# A minibinder against 7,8-dihydroneopterin aldolase

The target was 7,8-dihydroneopterin aldolase from Gammaproteobacteria, an enzyme of folate biosynthesis. Its site centred on a short helix that leads through a loop into a β-strand, with a second loop nearby. All structures and binding changes described here were computed, and none was measured.

Target sequence: MDTISIQGLKVSTIIGAHPWERTLRQTLLVDLEFAAPVREPAQSDDLQDAVDYDAVSRVVHDWIVAREAQLIETVAEGVAGLLLGEFSINWVRVSIWKPGAIPSAQRTGVTIERGKRNG

Starting binder, 65 residues: RIIMVIRTPGGYEIVVEDEEDDDGRPIYVVRLYDPNGNPIFEGEADDREQLERFLELVLEELASQ

Here is the predicted structure of the unmutated complex.
């Protein structure tokens, strides 16, 4: 199964449950991997045959900013739902990373996989 | 540049730096560390008002710990 990846998408947003977390923006890192046709766009070299990666990035970014979630799990589920529902993508893996949570790690995160892998 | 360091009675530490965002705009970057020195928060304030609001709320919560 062929996939497309968008790695390290930065989203500056309100995230977290503490009252003081609701006052400043934090930067989430979003990794997306999703099933998409590769062979057909490569043969035609036509943008209309490919998934619009800029639109995916903008829709995801704008949704996260507007949602102002408390949990990164909420962000991951919502992003997966957007991709499956709005882009005719039938399988996605979403990782949401929040920096600064563990001393020996640069970030903590959640990874979910949703949809139906074909092939 | 670090412009502020606050240590709470419970051992938490808040560090505020003057920085620029990815677009070159001036911001404050705020980092919070637990009593063991572990980073537990990093956020951005666009101006002094946001910074002061954050400090008020976080110090109120952490001063009781």
């Amino acid at each position: 199964m062929d996939t497309i990846s968008i790695q390290g998408l930065k989203v500056s947003t309100i995230i977290g449950a503490h009252p003081w977390e609701r006052t400043l923006r934090q930067t989430l890192l979003v990794d997306l991997e999703f099933a998409a046709p590769v062979r057909e766009p490569a043969q035609s070299d036509d943008l209309q045959d490919a998934v619009d990666y800029d639109a995916v990035s903008r829709v995801v970014h704008d949704w996260i900013v507007a949602r102002e979630a408390q949990l990164i799990e909420t962000v991951a589920e919502g992003v997966a739902g957007l991709l499956l529902g709005e882009f005719s993508i039938n399988w996605v893996r979403v990782s949401i990373w929040k920096p600064g949570a563990i001393p020996s790690a640069q970030r903590t995160g959640v990874t979910i996989e949703r949809g139906k892998r074909n092939g | 540049r670090i412009i502020m360091v606050i240590r709470t009675p419970g051992g938490y530490e808040i560090v505020v730096e003057d920085e620029e965002d990815d677009d070159g705009r001036p911001i404050y970057v705020v980092r919070l560390y637990d009593p063991n020195g572990n980073p537990i928060f990093e956020g951005e304030a666009d101006d002094r008002e946001q910074l002061e609001r954050f400090l008020e709320l976080v110090l109120e919560e952490l001063a009781s710990q």

The target's helix presented W20, E21 and T23, followed by L24 in the loop and R25 and Q26 on the strand. The starting binder met them with its third and fourth strands and its single helix. Each trial mutated the working design, the best binder up to that point and initially the starting one. Mutated residues always belong to the binder, and their contact partners to the target.

## The surface around the target's W20

Trial 1 introduced F54Y and L57Y in the binder's helix, where F54 had packed against the target's W20 and L24, and L57 against W20. Compared with the working design, the variant showed a large loss of predicted affinity. No reliable pose emerged, so new contacts could not be assigned. Added bulk and hydroxyl groups may have been hard to accommodate on this nonpolar surface.

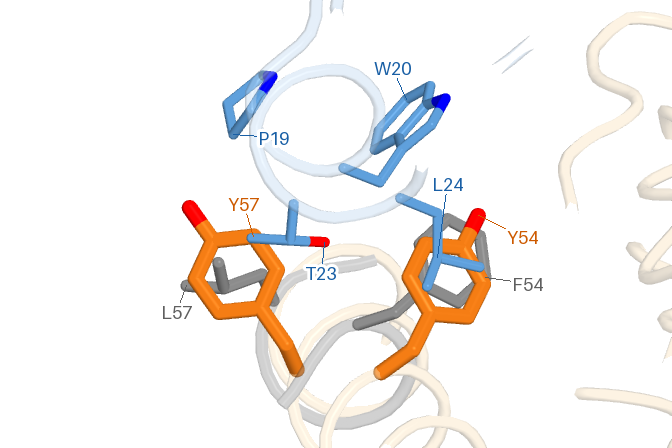
F54Y and L57Y near the target's P19, W20, T23 and L24, with old side chains gray, new ones orange and target residues blue. Each close-up shows one of several predicted models, with close polar atoms joined by dashes; the discussion ignores those that don't recur across predictions.

Trial 2 combined L32Y, F41Y and D46N. On the binder's strands, L32 had touched W20, while F41 had lain against W20, E21, L24 and Q26; the loop residue D46 had formed a salt bridge with R25. The modelled interaction was essentially undisturbed, and the mutations were not kept. Both tyrosines still reached W20, although Y41 lost L24 and N46 had no lasting partner. The binder's A45 picked up L24 and L57 picked up P19, while R53 let go of T23. These sheet positions apparently had room for tyrosine, and the salt bridge seemed dispensable in this combination.

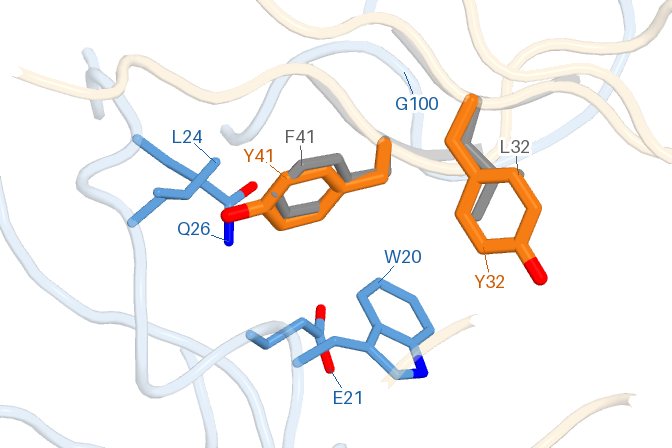
F41Y and L32Y with the target's W20, E21, L24, Q26 and G100.

Trial 3 made F54E and L57I, replacing the same helix residues that covered W20 and L24. Engineered into the working design, the pair greatly loosened predicted binding, and the binder could not be placed with confidence. A carboxylate is a poor substitute for a ring against hydrophobic side chains, and β-branched isoleucine suits a helix less than leucine does. Either could have contributed.

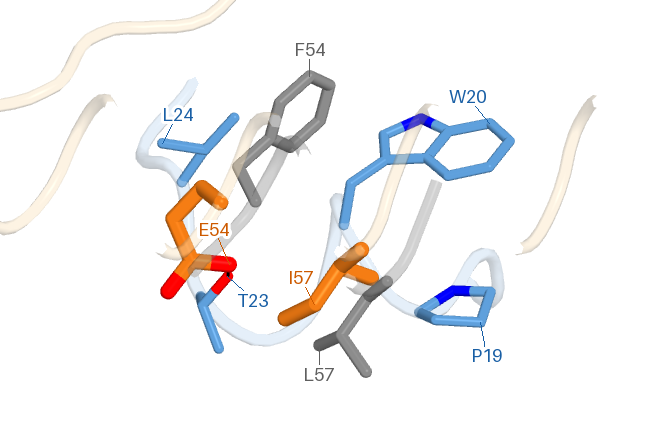
F54E and L57I with the target's P19, W20, T23 and L24.

## The strand edge and neighbouring loops

Trial 4 paired E44I with E49A. On the fourth strand, E44 had held the target's R25 through both backbone hydrogen bonding and a salt bridge; E49, in the helix, had no stable partner. With these mutations in place, the target was predicted to be engaged better, and the variant became the working design. I44 kept the backbone pairing and packed against R25, while the binder's L57 gained contact with P19. Isoleucine favors strands and can rest on the aliphatic part of an arginine, which plausibly outweighed the lost charge pair, though E49A may have shared the credit.

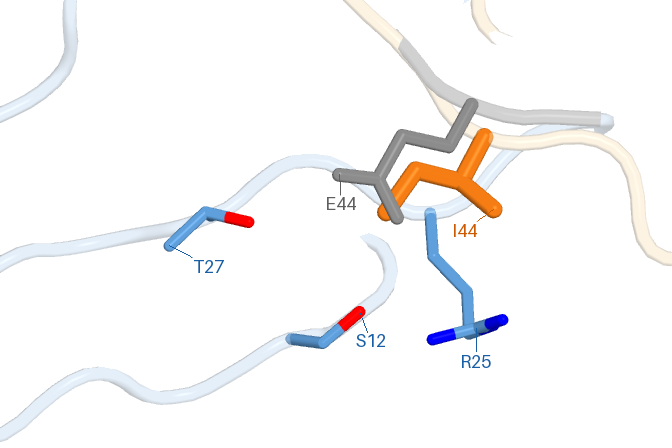
E44I with the target's S12, R25 and T27.

Trial 5 changed two loop residues with P39F and D46H. P39 had grazed the target's G100, and D46 had been paired with R25. The predicted effect on binding was unfavorable. F39 packed against P99 and G100, but H46 only brushed R25, and the binder's I44 lost its packing there too. Since the salt bridge had been given up harmlessly in trial 2, the wider loosening around R25 or the loss of a loop-stiffening proline may have mattered more.

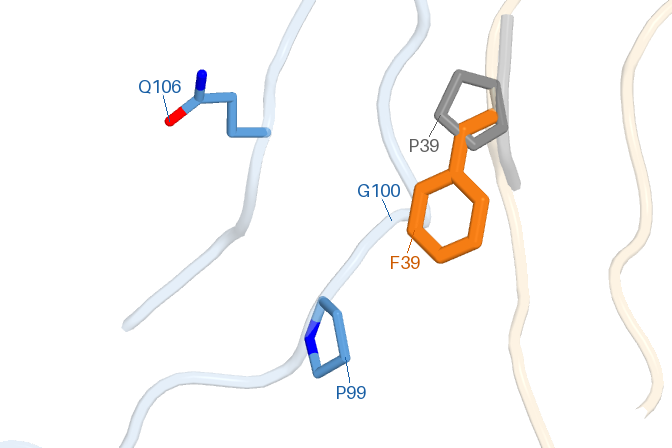
P39F with the target's P99, G100 and Q106.

Trial 6 introduced V30A and E42V in the binder's sheet. V30 had packed against L24, while E42 had made only glancing contact with R25 and Q26. Relative to the working design, the variant gained predicted affinity, and both mutations were carried forward. A30 now barely reached L24, V42 lightly touched R25, Q26 and G100, and the backbone of the binder's F41 formed a hydrogen bond with that of G100. A smaller side chain and a strand-favoring valine may have let the sheet settle against the target, although their effects were not separated.

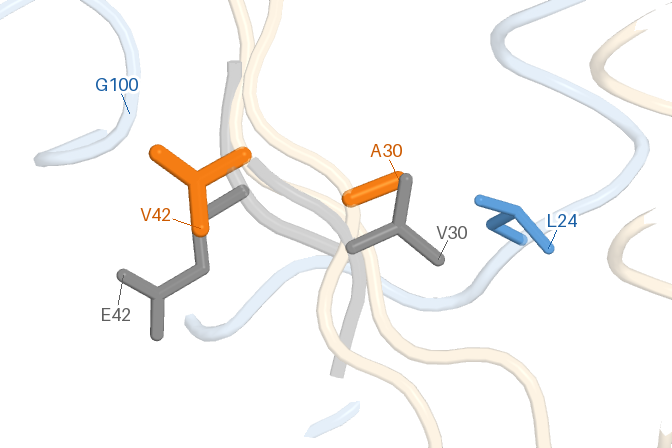
E42V and V30A with the target's L24 and G100.

Trial 7 combined I40L, L55F and E60P. I40, on the fourth strand, had skimmed G100 and A101, and neither helix residue had a persistent partner. Due to these mutations, the modelled interaction was reinforced, and this variant took over as the working design. L40 packed against the target's P103, whereas F55 and P60 stayed out of contact. The binder also gave up L32's packing on W20, F41's backbone bond to G100 and E61's hydrogen bond to H18. Leucine against a proline ring is a reasonable hydrophobic match, but the contacts did not fully explain the gain, particularly as proline usually disrupts helices.

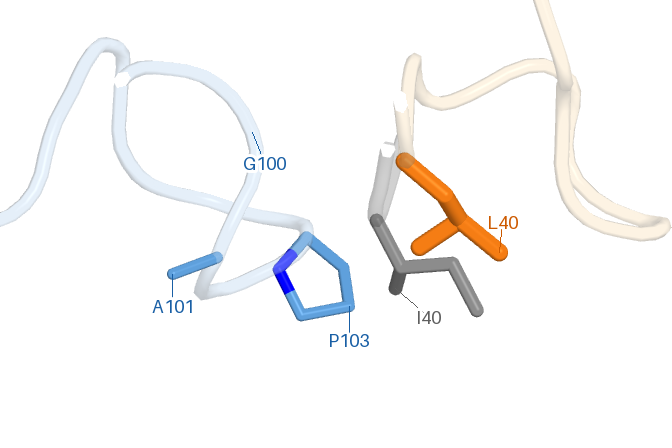
I40L with the target's G100, A101 and P103.

Trial 8 made E20R, I27V and P39Q. The binder's E20 had no regular partner, I27 had brushed the target's R25, and P39 had brushed G100. Built into the working design, the mutations roughly preserved predicted binding and were not adopted. R20 remained out of contact, and V27 and Q39 kept the same faint touches. These positions were probably too peripheral for the changes to matter, and proline was evidently not essential at 39.

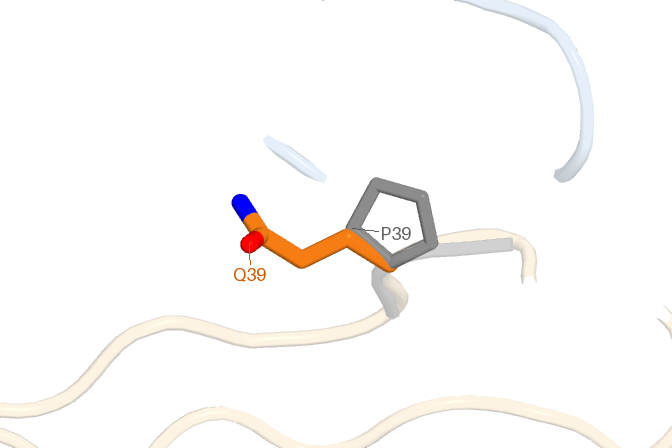
P39Q, with no target residue close enough to be drawn.

## The sheet and helix facing W20 and L24

Trial 9 brought together N38S, F41S and G43F. The loop residue N38 had packed against P103, F41 had spanned W20, E21, L24 and Q26, and G43 had just reached L24 and R25. With these in place, modelled engagement of the target was far worse. S38 lost its partner and S41 only grazed G100, but F43 took over the very residues that F41 had covered. The binder's A45 gained L24, while E61 lost its hydrogen bond to W20. Supplying the ring from another point on the strand may have shifted the binder, so that the same partners no longer meant the same fit.

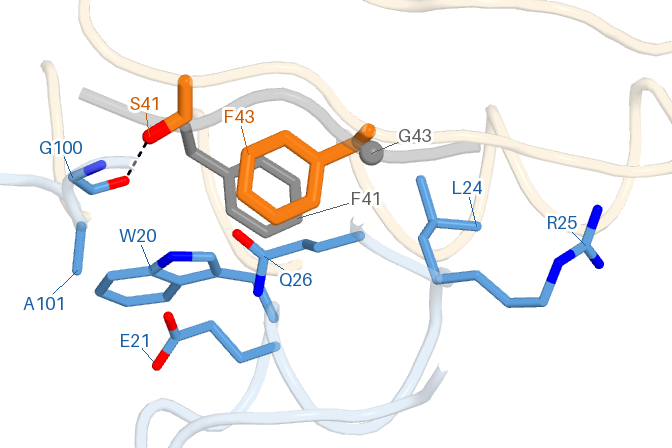
F41S and G43F with the target's W20, E21, L24, R25, Q26, G100 and A101.

Trial 10 tested R1G and I27V. The binder's R1 had no steady contact, and I27 had only a marginal one with R25. The predicted effect on binding was neutral, leaving the working design unchanged. Neither new residue held the target, although the binder's L32 regained W20. As in trial 8, removing a methyl group at 27 appeared to cost little.

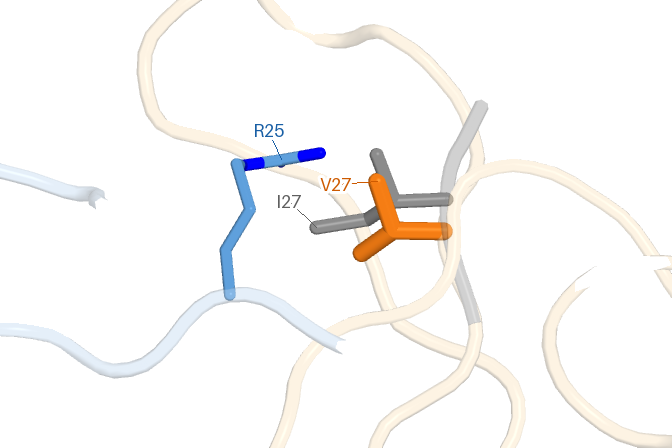
I27V with the target's R25.

Trial 11 introduced L57F and E61G in the helix. L57 had packed against P19 and W20, and E61 had hydrogen-bonded to W20. Against the working design, the variant lost predicted affinity. F57 kept both partners and added T23, while G61 made no lasting contact. The broader ring apparently did not make up for a lost hydrogen bond, and glycine may also have frayed the end of the helix.

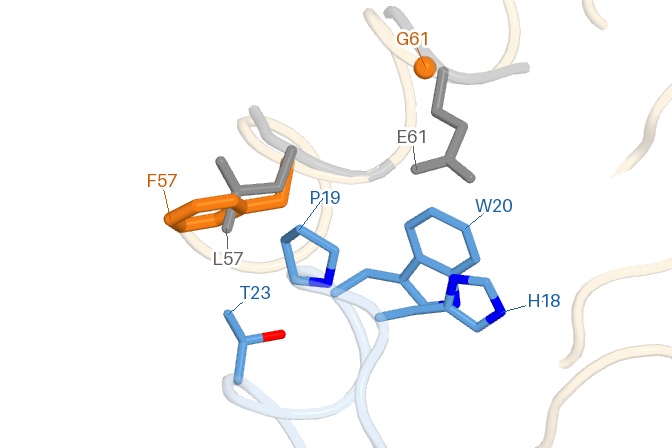
L57F and E61G with the target's H18, P19, W20 and T23.

Trial 12 placed I27N and A30E on the third strand, where I27 had lightly touched R25 and A30 had lightly touched L24. Due to this pair, the modelled interaction was severely undermined. N27 lost contact, while E30 pressed against L24. The likely penalty was a charge forced against a hydrophobic side chain, at a position that had accepted valine and alanine. Asparagine's poor fit to strands may have added to it.

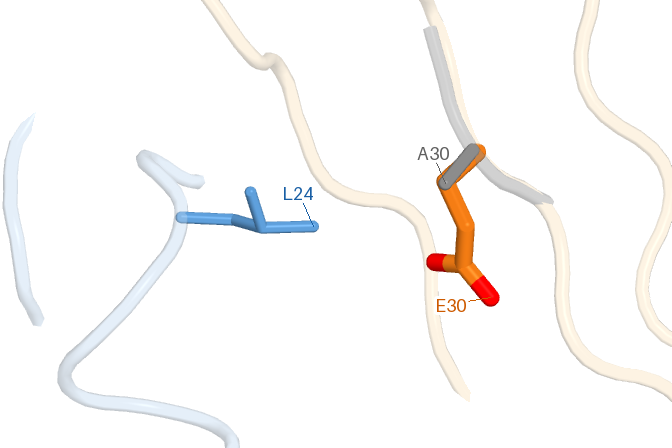
A30E with the target's L24.

Trial 13 combined D34I and F41L. D34, on the third strand, had grazed P103, and F41 had covered the patch formed by W20, E21, L24 and Q26. Engineered into the working design, these mutations sharply loosened predicted binding. I34 had no stable partner, and L41 merely brushed T27. The binder's L32 now met I102 and V42 met W20, while L40 left P103 and E61 bonded to H18 instead of W20. This rearrangement suggested that the binder had slipped, perhaps because leucine could not anchor it as a flat ring did.

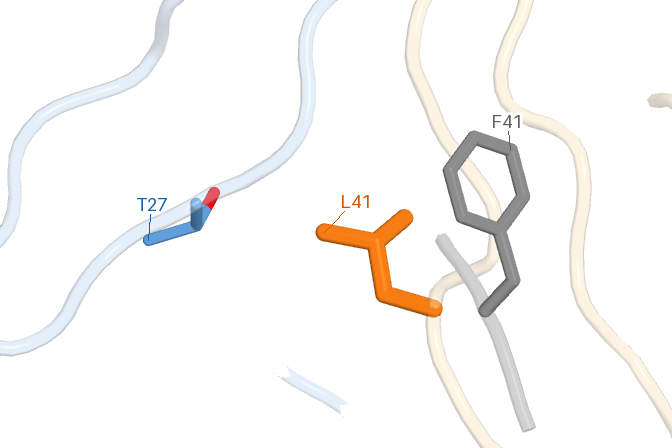
F41L with the target's T27, showing the old binder laid onto the new pose.

Trial 14 made D34Y and L57F, replacing a faint contact with P103 and the leucine that lay against P19 and W20. With both in place, the target was predicted to be engaged less well. Y34 hydrogen-bonded to the backbone of G100 and packed against I102 and P103, and F57 again added T23. However, the binder's L40 lost P103 and E61 lost its bond to W20. The larger rings seemed to win contacts at the expense of established ones.

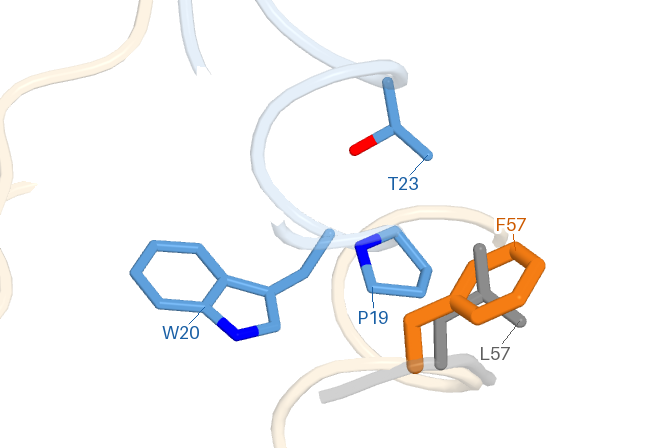
L57F with the target's P19, W20 and T23.

Trial 15 paired M4Q with V58L. M4, on the first strand, had no consistent partner, and V58 in the helix had packed against W20. The computed effect on binding was neutral, and the pair was not retained. Q4 stayed out of contact and L58 still met W20, suggesting that either aliphatic side chain could serve at 58.

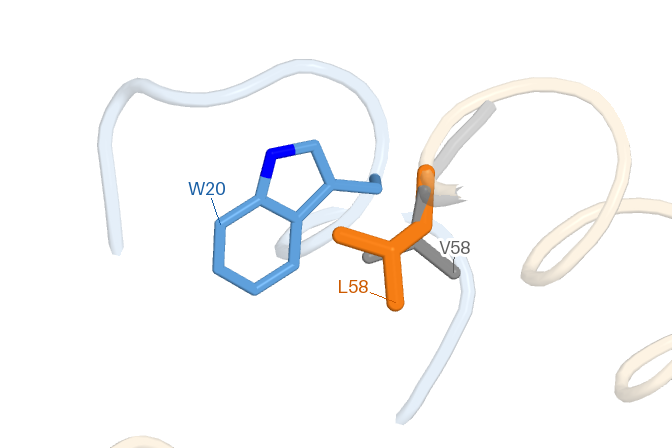
V58L with the target's W20.

Trial 16 introduced G43R and F54Y. G43 had lain just within reach of L24 and R25, and F54 had packed against W20 and L24. Compared with the working design, the variant suffered a large drop in predicted affinity, and no dependable pose was found. Arginine may have crowded the strand edge and repelled the target's R25. Every variant that replaced F54 lost its pose, which pointed to a need for a wholly nonpolar ring, although that position was never changed alone.

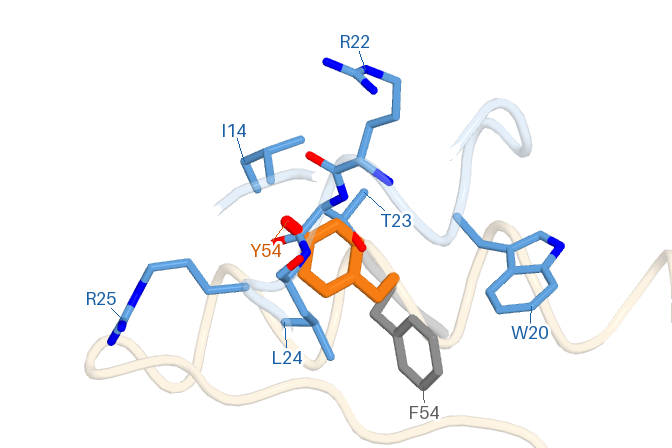
F54Y with the target's I14, W20, R22, T23, L24 and R25, showing the variant laid onto the earlier design's pose.

## The centre and rim of the site

Trial 17 combined P39L, F41I and E61D. P39 had skimmed G100, F41 had covered W20, E21, L24 and Q26, and E61 had hydrogen-bonded to W20. Due to these mutations, the predicted interaction was weakened. L39 lost contact, I41 retained only W20, and D61 barely reached it. Isoleucine probably lacked the breadth of the ring, and aspartate the reach of glutamate.

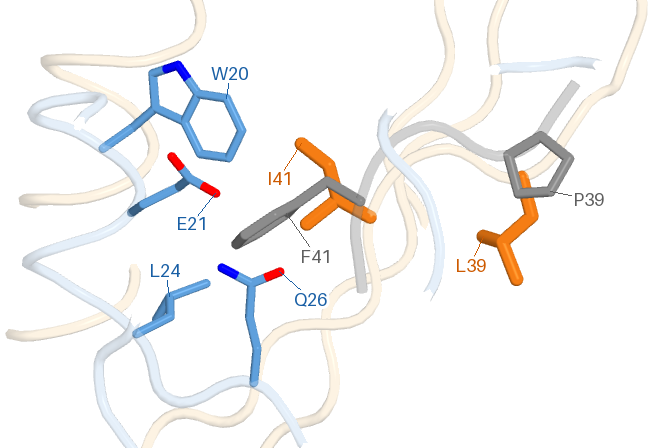
F41I and P39L with the target's W20, E21, L24 and Q26.

Trial 18 made N38S, L51A and R53K. N38 had packed against P103, while in the helix L51 had grazed L24 and R53 had grazed T23. Added to the working design, they greatly loosened modelled binding. S38 still met P103, A51 still brushed L24 and K53 packed against T23, but the binder's E61 lost its bond to W20. These modest changes did not explain so large a decline. One possibility was that alanine left a gap in the binder's own core.

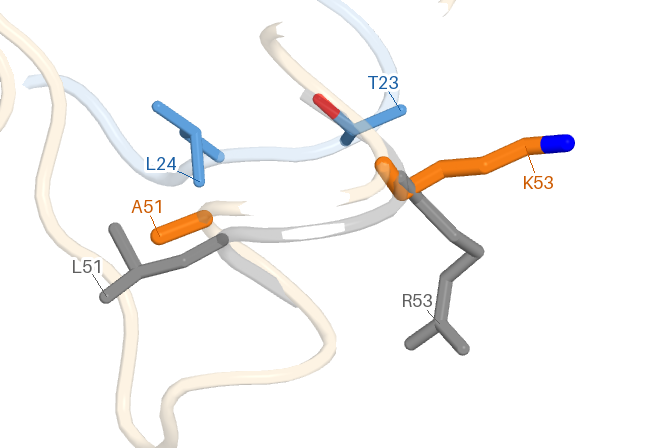
R53K and L51A with the target's T23 and L24.

Trial 19 introduced P39D and F41H, in place of the proline that brushed G100 and the ring that spanned W20, E21, L24 and Q26. With these in place, predicted engagement was worse than for the working design. D39 kept the faint touch on G100, and H41 held W20 and Q26 but lost E21 and L24. A smaller, more polar ring apparently covered the patch less well than phenylalanine or tyrosine, though the new charge at 39 could also have contributed.

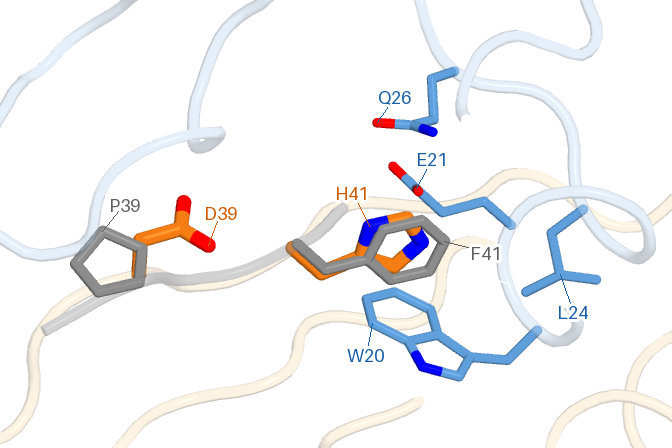
F41H and P39D with the target's W20, E21, L24 and Q26.

## The assembled interface

The best design was the one from trial 7, carrying V30A, I40L, E42V, E44I, E49A, L55F and E60P. It was predicted to bind far better than the starting binder, with a confidently modelled interface.

Final binder: RIIMVIRTPGGYEIVVEDEEDDDGRPIYVARLYDPNGNPLFVGIADDRAQLERFFELVLPELASQ

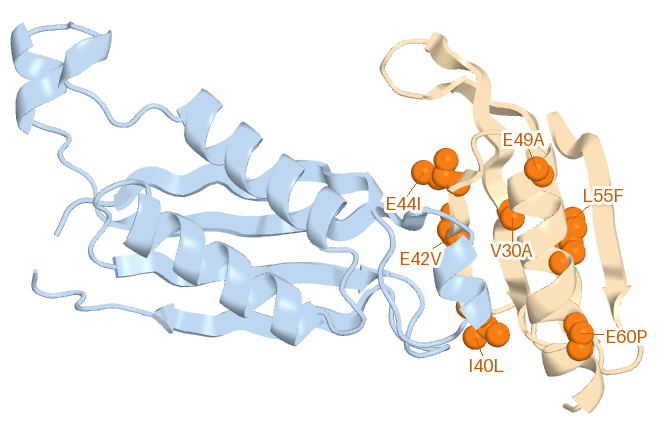
The whole final complex, with the target pale blue, the binder pale orange and side chains that differ from the start shown as orange spheres.

The predictions favored a hydrophobic cradle for the target's W20 and L24. The binder supplied it with a broad aromatic ring at 41 (phenylalanine, with tyrosine tolerated in an earlier design), phenylalanine at 54, leucine at 57 and valine or leucine at 58. Glutamate at 61 added a hydrogen bond to W20 that was missing from many poorer variants. Along the target's R25, the favored arrangement was backbone pairing with isoleucine at 44, valine nearby at 42 and a less critical salt bridge from D46. The binder's L40 and N38 covered the target's P103, and small residues at 30 and 43 suited the space beside L24.

Because mutations came in groups, these preferences remained inferences. The predictions argued against charge at 30 or 54, a hydroxyl at 54, bulk at 43, larger rings at 57, and shrinking or relocating the ring at 41. Added contacts were of little predicted value when they came at the cost of the existing fit around W20, L24 and R25.